# Fitting a minibinder to a helical surface of a kinase

The surface this binder covers is mostly helical, a stretch of alanines and larger hydrophobic side chains bordered by glutamates and arginines. It belongs to a non-specific serine/threonine protein kinase from Gordonia bronchialis.

Target sequence: MNLETGARFAGYRVLRMIGQGGMGQVYLVEHPHLGRLEALKLIAVDHGDPQFEERFTREARTAAALKHPGIVTIYHYGIEERTPWFTMDFVDGADLASGQHLTSAEVGVVIARAAEALDYAHHHDVVHRDVKPANIMVTRAEDSTALDRVVLLDFGIARLMSGARLTATSAFIGTFRYAAPEVLEGVSATDRADQYSLASTAFELLTGGRHSPPSTRVRWSRRS

The binder has 81 residues and meets this surface with its first two helices and the loop between them.

Starting design: MEEKKAFLKTVEIMFQNMNPDYWDDYSEMLNDFFDVFEEEFPDYPGYEDFKKIFDEMRKAIKDGDYEKLRELFEKFKERFA

Modelled complex:
């Protein structure tokens, strides 16, 4: 489903698409009463899973309960025309997969703040499961180049990706480039899995991609 | 200097969060960080001290000596901080 500029979806006015990926599409929207700009994410529906809507509602509720400056705020969620959606704070910055340049000092700040956000979530019994550069957003202060916000996206959304989808894309190493071994096995992932993925992300950022993250070798080890 | 601090901070995070059920995988990550440090930062002040600690950590990892590894981690933190 693609939303047109000016269309109304779940009461929100659609302004433009701001992202697209395997998990769905993201739009900049305007709240119908508050006038606030928000990010609205449409979730790709797994037609082979009859409990997808129930799982979506559970994961959305869990993510919305997290309140931390390093974790994106979820405002609302629902199902419109059989399409699951949620709205979140619009983070006017860039993810770390988009080629944004960071100094090594800035990478250190990002890693420390992401670790703090993960610690908060883990204390509340929530595991992210998909820590990677694409899920880390950064913003800069308007009157300087200093980092302002470091925000993790998509807590718990990886559980919506069924084993069937994981199996279908398992030949693409990039899909699980940063994944901890327990996530690849489908075993109950713990807080340590998130920190493994953060370390794998940091490895790539700090070496400028000159060295492959160790997680790529873990994936092959588990397959053999 | 700041780049080396970010690198060493990541080593600290990884060490604090090792999963013993996946010891080999997590320790392989640590060993790779040690290798990259030695390859990329041979001119870092105190490099020989860090290299010595990392070599001892590699041995403790290989021997499965958790108590020794924890002791070495405390030496690492003192030298890094």
């Amino acid at each position: 489903m693609n939303l047109e500029t000016g269309a109304r979806f779940a009461g929100y006015r659609v302004l433009r698409m701001i992202g697209q990926g395997g998990m769905g599409q993201v739009y900049l929207v305007e709240h119908p009463h508050l006038g606030r700009l928000e990010a609205l994410k449409l979730i790709a529906v797994d037609h082979g899973d009859p409990q997808f809507e129930e799982r979506f509602t559970r994961e959305a509720r869990t993510a919305a309960a997290l309140k931390h400056p390093g974790i994106v705020t979820i405002y609302h969620y629902g199902i419109e025309e059989r399409t699951p959606w949620f709205t979140m704070d619009f983070v006017d910055g860039a993810d770390l997969a988009s080629g944004q340049h960071l100094t090594s000092a800035e990478v250190g700040v990002v890693i420390a703040r992401a670790a703090e956000a993960l610690d908060y979530a883990h204390h509340h019994d929530v595991v992210h499961r998909d820590v990677k550069p694409a899920n880390i957003m950064v913003t800069r202060a308007e009157d300087s180049t200093a980092l302002d916000r470091v925000v993790l996206l998509d807590f718990g959304i990886a559980r919506l990706m069924s084993g069937a989808r994981l199996t279908a894309t398992s030949a693409f190493i990039g899909t699980f480039r940063y994944a901890a071994p327990e996530v690849l096995e489908g075993v109950s992932a713990t807080d340590r899995a998130d920190q493994y993925s953060l370390a794998s992300t940091a490895f790539e950022l700090l070496t400028g991609g000159r060295h492959s993250p160790p997680s790529t070798r873990v994936r092959w080890s588990r397959r053999s | 200097m700041e780049e080396k601090k970010a690198f060493l901070k990541t080593v600290e995070i990884m060490f604090q969060n090792m999963n013993p059920d996946y010891w080999d995988d997590y320790s392989e990550m640590l060993n790779d960080f040690f290798d990259v440090f030695e390859e990329e930062f041979p001119d870092y002040p105190g490099y020989e001290d860090f290299k010595k600690i990392f070599d001892e950590m590699r041995k403790a990892i290989k021997d499965g000596d958790y108590e020794k590894l924890r002791e070495l981690f405390e030496k690492f933190k003192e030298r890094f901080a």

All structures and binding effects here are computed, and none comes from a laboratory measurement. Each round mutates the incumbent, the best design so far.

## Round 1: K9F+V36A

Which direction does binding move with K9F+V36A?

Prediction: Upward. In the binder's first helix, Lys9 has no lasting contact, whereas Phe9 lies against target Ile111 and Ala112, a nonpolar patch suited to a ring. In the second helix, Ala36 keeps valine's contacts with target Phe203 and His211. The added hydrophobic contact plausibly helps, though neither mutation is tested alone. Both carry forward.

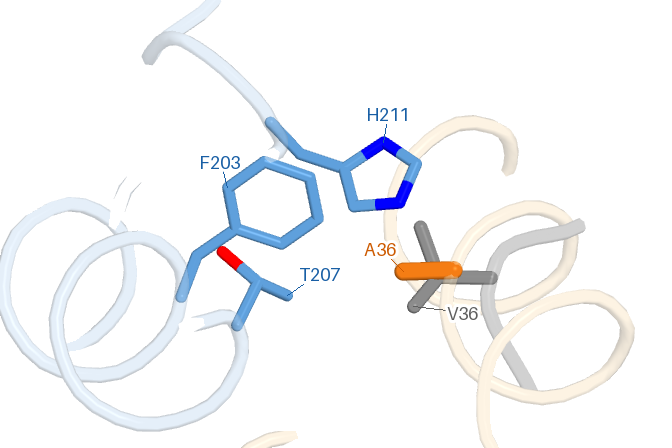
V36A beside target Phe203, Thr207 and His211, with the old side chain gray, the new one orange and target residues blue. Here and below, any dashes link polar atoms that lie close in one sampled model; only those that persist from model to model count as bonds in the text.

## Round 2: A6W+F9M+E28W

Relative to the incumbent, would A6W+F9M+E28W be expected to raise or lower binding?

Prediction: Lower it, most likely, and by a lot. Binder Ala6 touches target Leu206, while binder Glu28 has no steady partner. The variant cannot be placed reliably, so its contacts are unknown. Tryptophan may crowd position 6, and methionine may replace the Phe9 ring poorly.

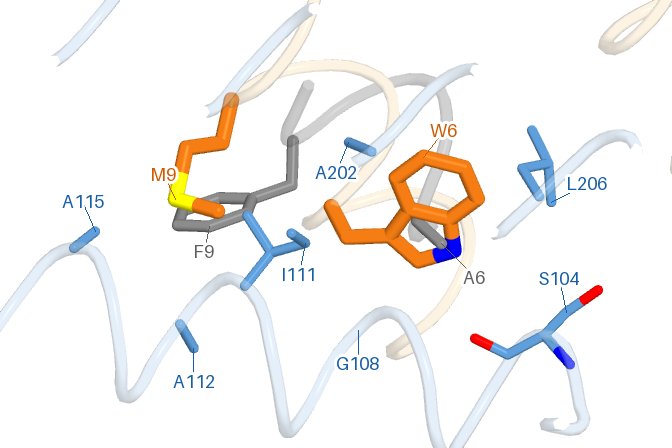
A6W and F9M among target Gly108, Ile111, Ala112 and Leu206.

## Round 3: D25W+M29F+D32E

Does D25W+M29F+D32E weaken or strengthen binding?

Prediction: It weakens binding. Along the incumbent's second helix, Asp25 meets target Pro181, Met29 nestles among target Tyr196, Ala199, Ser200 and Pro214, and Asp32 forms a salt bridge with target Arg217. Two side chains gain bulk and the third gains length, but without a dependable model of the complex we cannot assign blame.

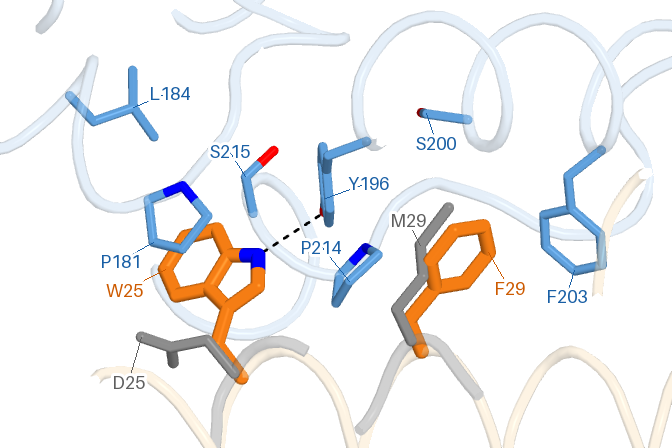
M29F and D25W near target Pro181, Tyr196, Phe203 and Pro214.

## Round 4: E3G+A6G

Is the E3G+A6G variant worse at binding than the incumbent?

Prediction: Yes, far worse. Binder Glu3 and Ala6 rest against target Ser104 and Leu206 respectively, and the variant's placement is uncertain. Glycine removes both side chains and tends to loosen helices, either of which could unseat the start of the first helix.

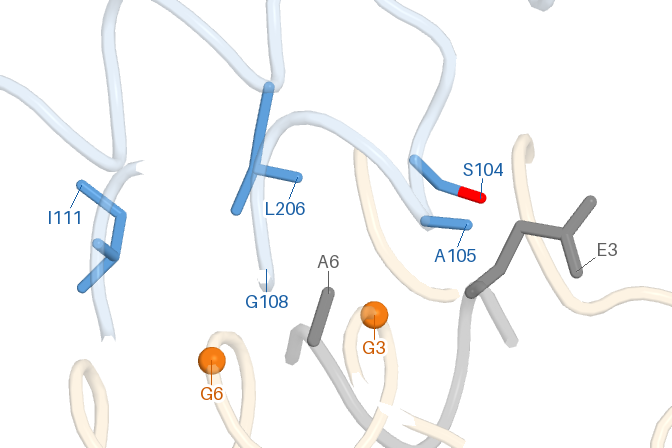
A6G and E3G opposite target Ser104, Ala105 and Leu206.

## Round 5: T10W+N19Q+P20L

After T10W+N19Q+P20L, how well does this binder bind?

Prediction: Probably much less well than before. Binder Thr10 fits against target Ala199 and Ala202. In the binder's loop, Asn19 hydrogen-bonds to target Glu182 and Pro20 grazes target Arg192. No convincing bound arrangement emerges. Tryptophan may be too large for threonine's space, although the loop mutations could also contribute.

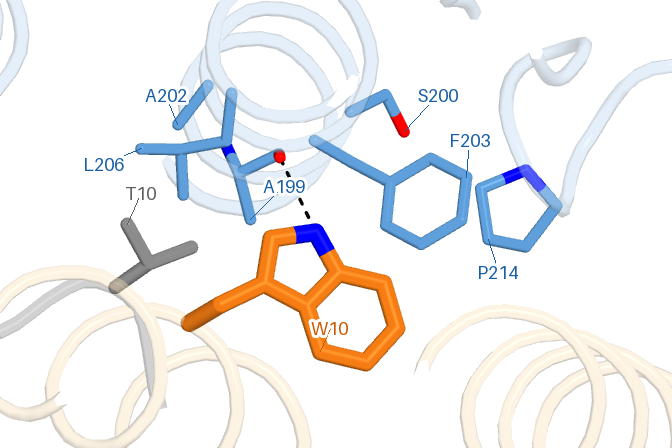
T10W beside target Ala199, Ala202 and Phe203.

## Round 6: E3F+Y22F

Which direction does binding move with E3F+Y22F?

Prediction: Sharply downward. The binder's loop residue Tyr22 lies on target Pro181, Glu182 and Glu185, hydrogen-bonding to the last. Phenylalanine lacks that hydroxyl, and at binder position 3 it brings a greasy ring to a site facing polar target Ser104. Either could hurt, but the new contacts are unresolved.

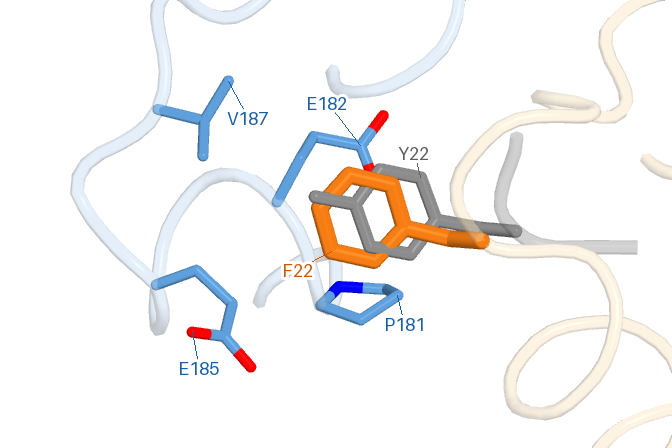
Y22F with target Pro181, Glu182, Glu185 and Val187.

## Round 7: M29Y

Would M29Y be expected to raise or lower binding relative to the incumbent?

Prediction: Lower it, most likely. Compared with methionine, binder Tyr29 trades target Ala199 for Phe203 and hydrogen-bonds to the backbone of target Ser200. Elsewhere, binder Tyr22 loses its hydrogen bond to target Glu185, and binder Asn19 and Tyr26 lose some packing. Accommodating the hydroxyl may shift the binder, so that a local gain costs more elsewhere.

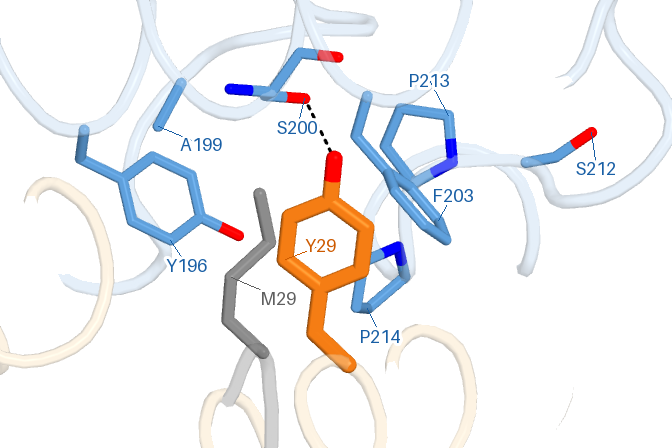
M29Y among target Tyr196, Ser200, Phe203 and Pro214.

## Round 8: M14K+A36T

Does M14K+A36T weaken or strengthen binding?

Prediction: It weakens binding greatly. Binder Met14 covers target Tyr196 and Ala199, and binder Ala36 adjoins target Phe203 and His211. The variant has no trustworthy placement. Lysine would probably bury a charge in nonpolar surroundings, while branched threonine suits a helix less well than alanine.

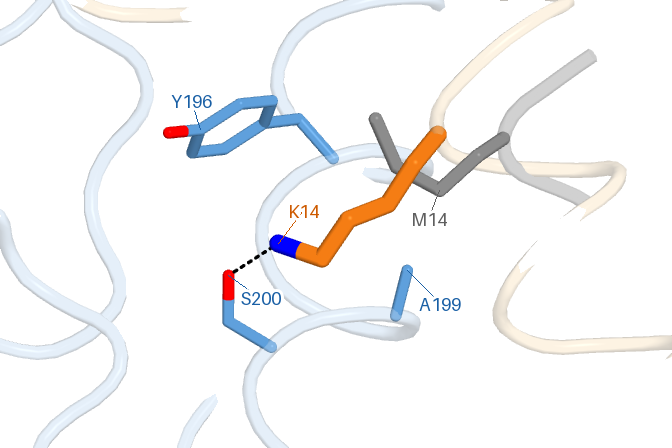
M14K facing target Tyr196, Ala199 and Ser200.

## Round 9: F7W+I13L+N17S

Is the F7W+I13L+N17S variant worse at binding than the incumbent?

Prediction: No, it's better. All three sit in the binder's first helix. The larger Trp7 keeps target Leu206 and adds Thr207. Position 13 moves from polar target Gln195 to Leu198 and Ala199, natural partners for leucine. Ser17 keeps target Gln195 and exchanges Arg192 for Tyr196.

Binder Thr10 and Met14 also give up some contacts and reach target Phe203, so the gain may reflect the whole helix settling differently. All three mutations carry forward.

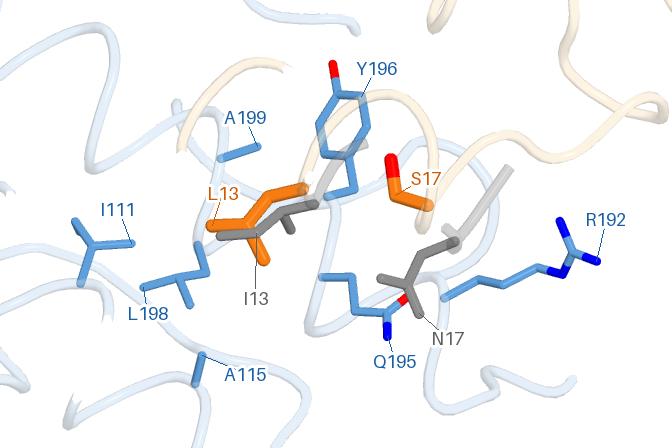
I13L and N17S near target Gln195, Tyr196, Leu198 and Ala199.

## Round 10: A6L+S17F

After A6L+S17F, how well does this binder bind?

Prediction: Probably far less well than before. Binder Ala6 now only brushes target Ser104, Gly108 and Leu206, while binder Ser17 meets target Gln195 and Tyr196. Light contact need not mean spare room. Larger side chains might prop the helix away, though the modelled complex is too uncertain to show this.

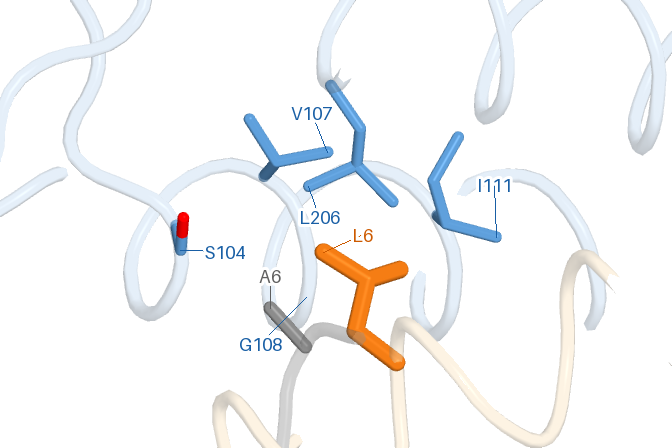
A6L beside target Ser104, Gly108 and Leu206.

## Round 11: M29F

Which direction does binding move with M29F?

Prediction: Upward. Binder Phe29 retains methionine's contacts with target Tyr196, Ala199, Ser200 and His211, and adds target Phe203. A ring without a hydroxyl seems to suit this largely nonpolar site, although tyrosine is tested on an earlier incumbent. M29F also appears in round 3, so a losing combination can contain a mutation that is useful in another setting. It carries forward.

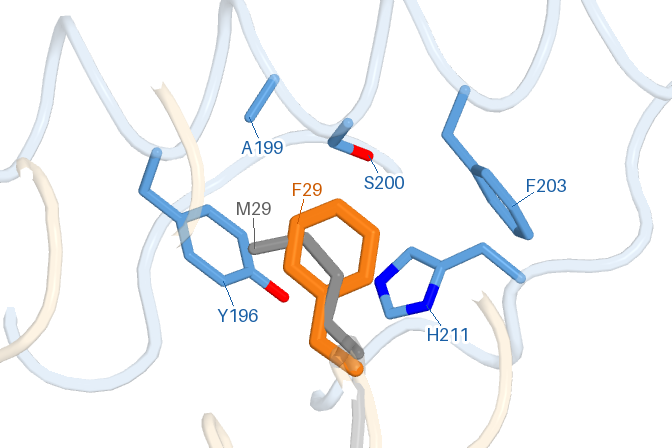
M29F among target Tyr196, Ala199, Ser200, Phe203 and His211.

## Round 12: E2M+L13I+S17W

Relative to the incumbent, should E2M+L13I+S17W raise or lower binding?

Prediction: Lower it substantially, most likely. Binder Met2 still touches target Ala105, and binder Ile13 adds target Gln195 to leucine's partners. Binder Trp17 leaves target Tyr196 and reaches Asp191 and Arg192, while binder Asn19 regains contacts. The contacts alone do not explain the drop, though a bulky ring among charged residues is a suspect.

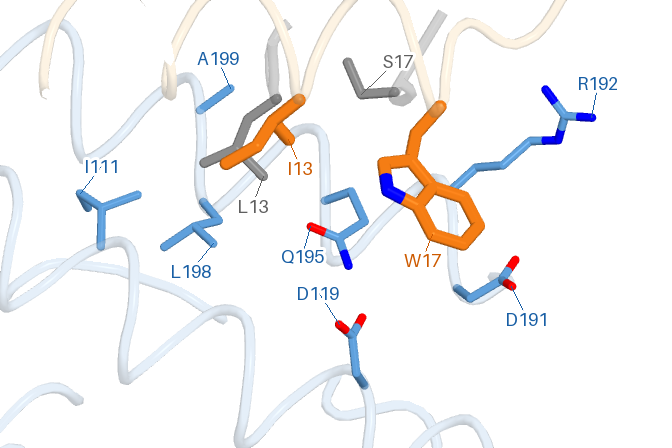
L13I and S17W with target Asp191, Arg192, Gln195 and Leu198.

## Round 13: Y26K+F33M+D35Q

Does Y26K+F33M+D35Q weaken or strengthen binding?

Prediction: It strengthens binding. In the binder's second helix, Lys26 preserves tyrosine's contacts with target Pro181 and Tyr196 and replaces the hydrogen bond to target Glu182 with a salt bridge. Flexible Met33 reaches target Ala199 as well as Phe203, while position 35 stays off the interface.

Binder Trp7, Thr10 and Met14 gain contacts too, though binder Asp32 leaves target Phe203. Charge pairing and closer packing may both contribute. All three mutations carry forward.

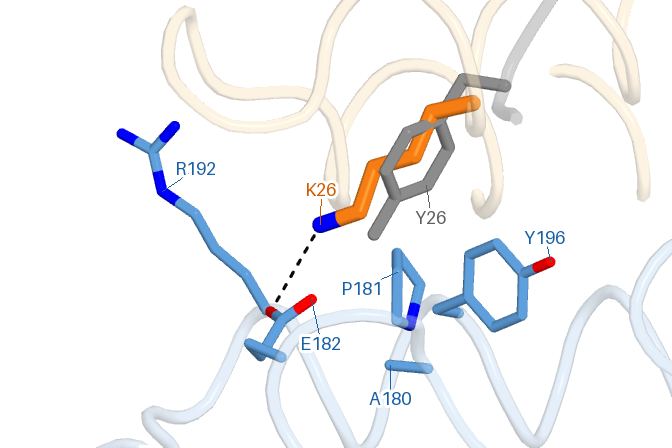
Y26K beside target Pro181, Glu182 and Tyr196.

## Round 14: G46E

Is the G46E variant worse at binding than the incumbent?

Prediction: No, they're comparable. Position 46 lies in a binder loop, where neither glycine nor glutamate makes lasting contact with the target, which probably explains the indifference. The incumbent keeps Gly46.

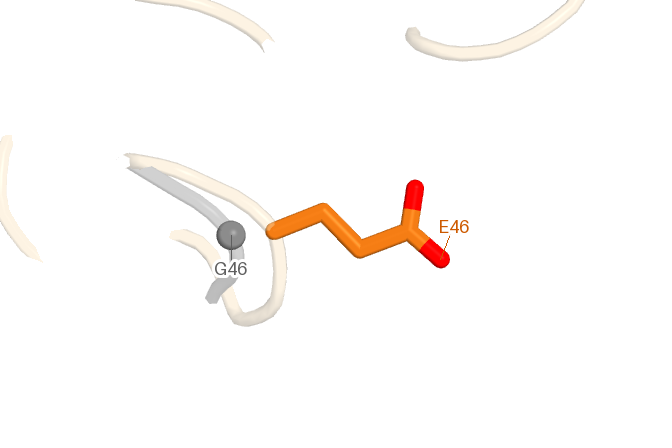
G46E, with no target residue close enough to draw.

## Round 15: M14L+Q16R+K26L

After M14L+Q16R+K26L, how well does this binder bind?

Prediction: Probably much less well than before. Binder Leu14 keeps target Tyr196 but loses Ala199, and binder Leu26 holds none of lysine's contacts, including the bridge to target Glu182. New salt bridges join binder Arg16 to target Asp119 and binder Asp25 to target Arg217, but they apparently cannot make up for the losses.

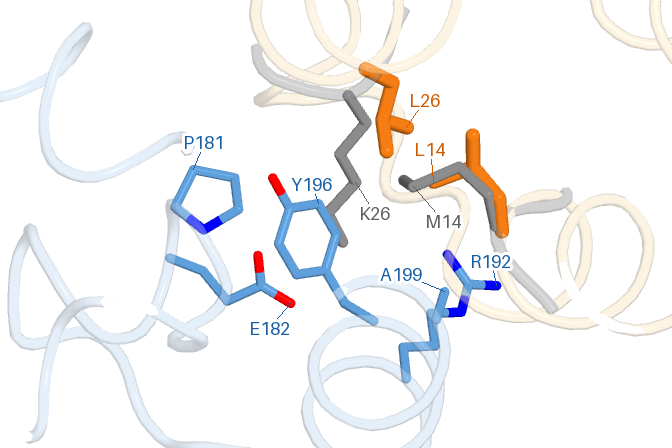
K26L and M14L near target Pro181, Glu182, Tyr196 and Ala199.

## Round 16: Y22H+A36V

Which direction does binding move with Y22H+A36V?

Prediction: Downward. The smaller binder His22 still hydrogen-bonds to target Glu185 but no longer lies against it. Binder Val36 keeps target Phe203 and loses His211. Polar links from binder Asp32 to target Arg217 and from binder Glu39 to target His211 also disappear, suggesting a disturbed second helix. Either mutation could be responsible.

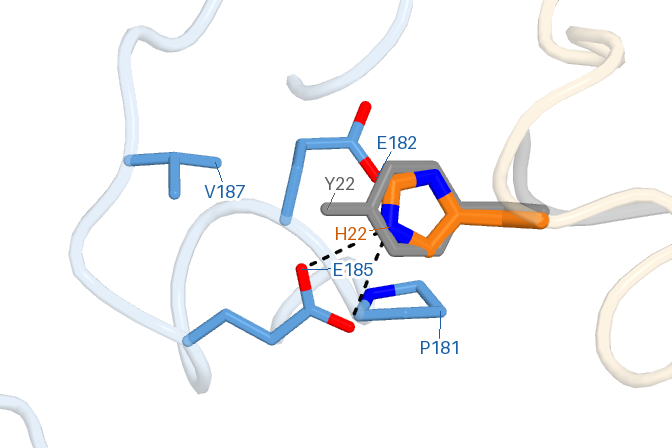
Y22H with target Pro181, Glu182, Glu185 and Val187.

## The resulting design

The overall best is the round 13 design, carrying F7W+K9F+I13L+N17S+Y26K+M29F+F33M+D35Q+V36A. It is predicted to bind far better than the start, with a confidently modelled interface.

Final sequence: MEEKKAWLFTVELMFQSMNPDYWDDKSEFLNDMFQAFEEEFPDYPGYEDFKKIFDEMRKAIKDGDYEKLRELFEKFKERFA

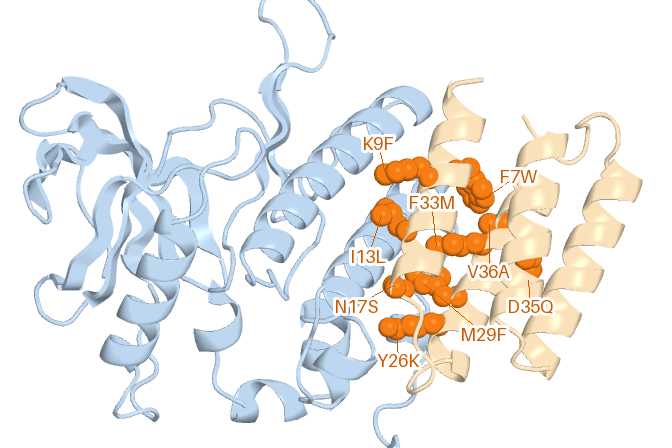
The final complex, with the target pale blue, the binder pale orange and side chains that differ from the start as orange spheres.

## What does this target want from a binder?

The predictions favor a hydrophobic face over target Tyr196, Ala199, Phe203 and Leu206 and their neighbors. Binder Trp7, Leu13, Met14, Phe29 and Met33 supply it, and Phe9 extends it to target Ile111, Ala112 and Ala115. Only Phe29 shows its benefit in isolation. Between these larger residues, the favored designs keep small side chains at binder positions 6, 10, 17 and 36.

Around the rim, the predictions favor complementary polar groups: binder Lys26 for target Glu182, binder Tyr22 for target Glu185, and acidic residues at binder positions 25, 32 and 40 for target Arg222, Arg217 and Arg210.

They disfavor tyrosine at binder position 29. With the caution that these mutations come in groups, they also argue against bulk at 6, 10 or 17, glycines early in the first helix, a charge at 14, and purely nonpolar side chains at 22 or 26.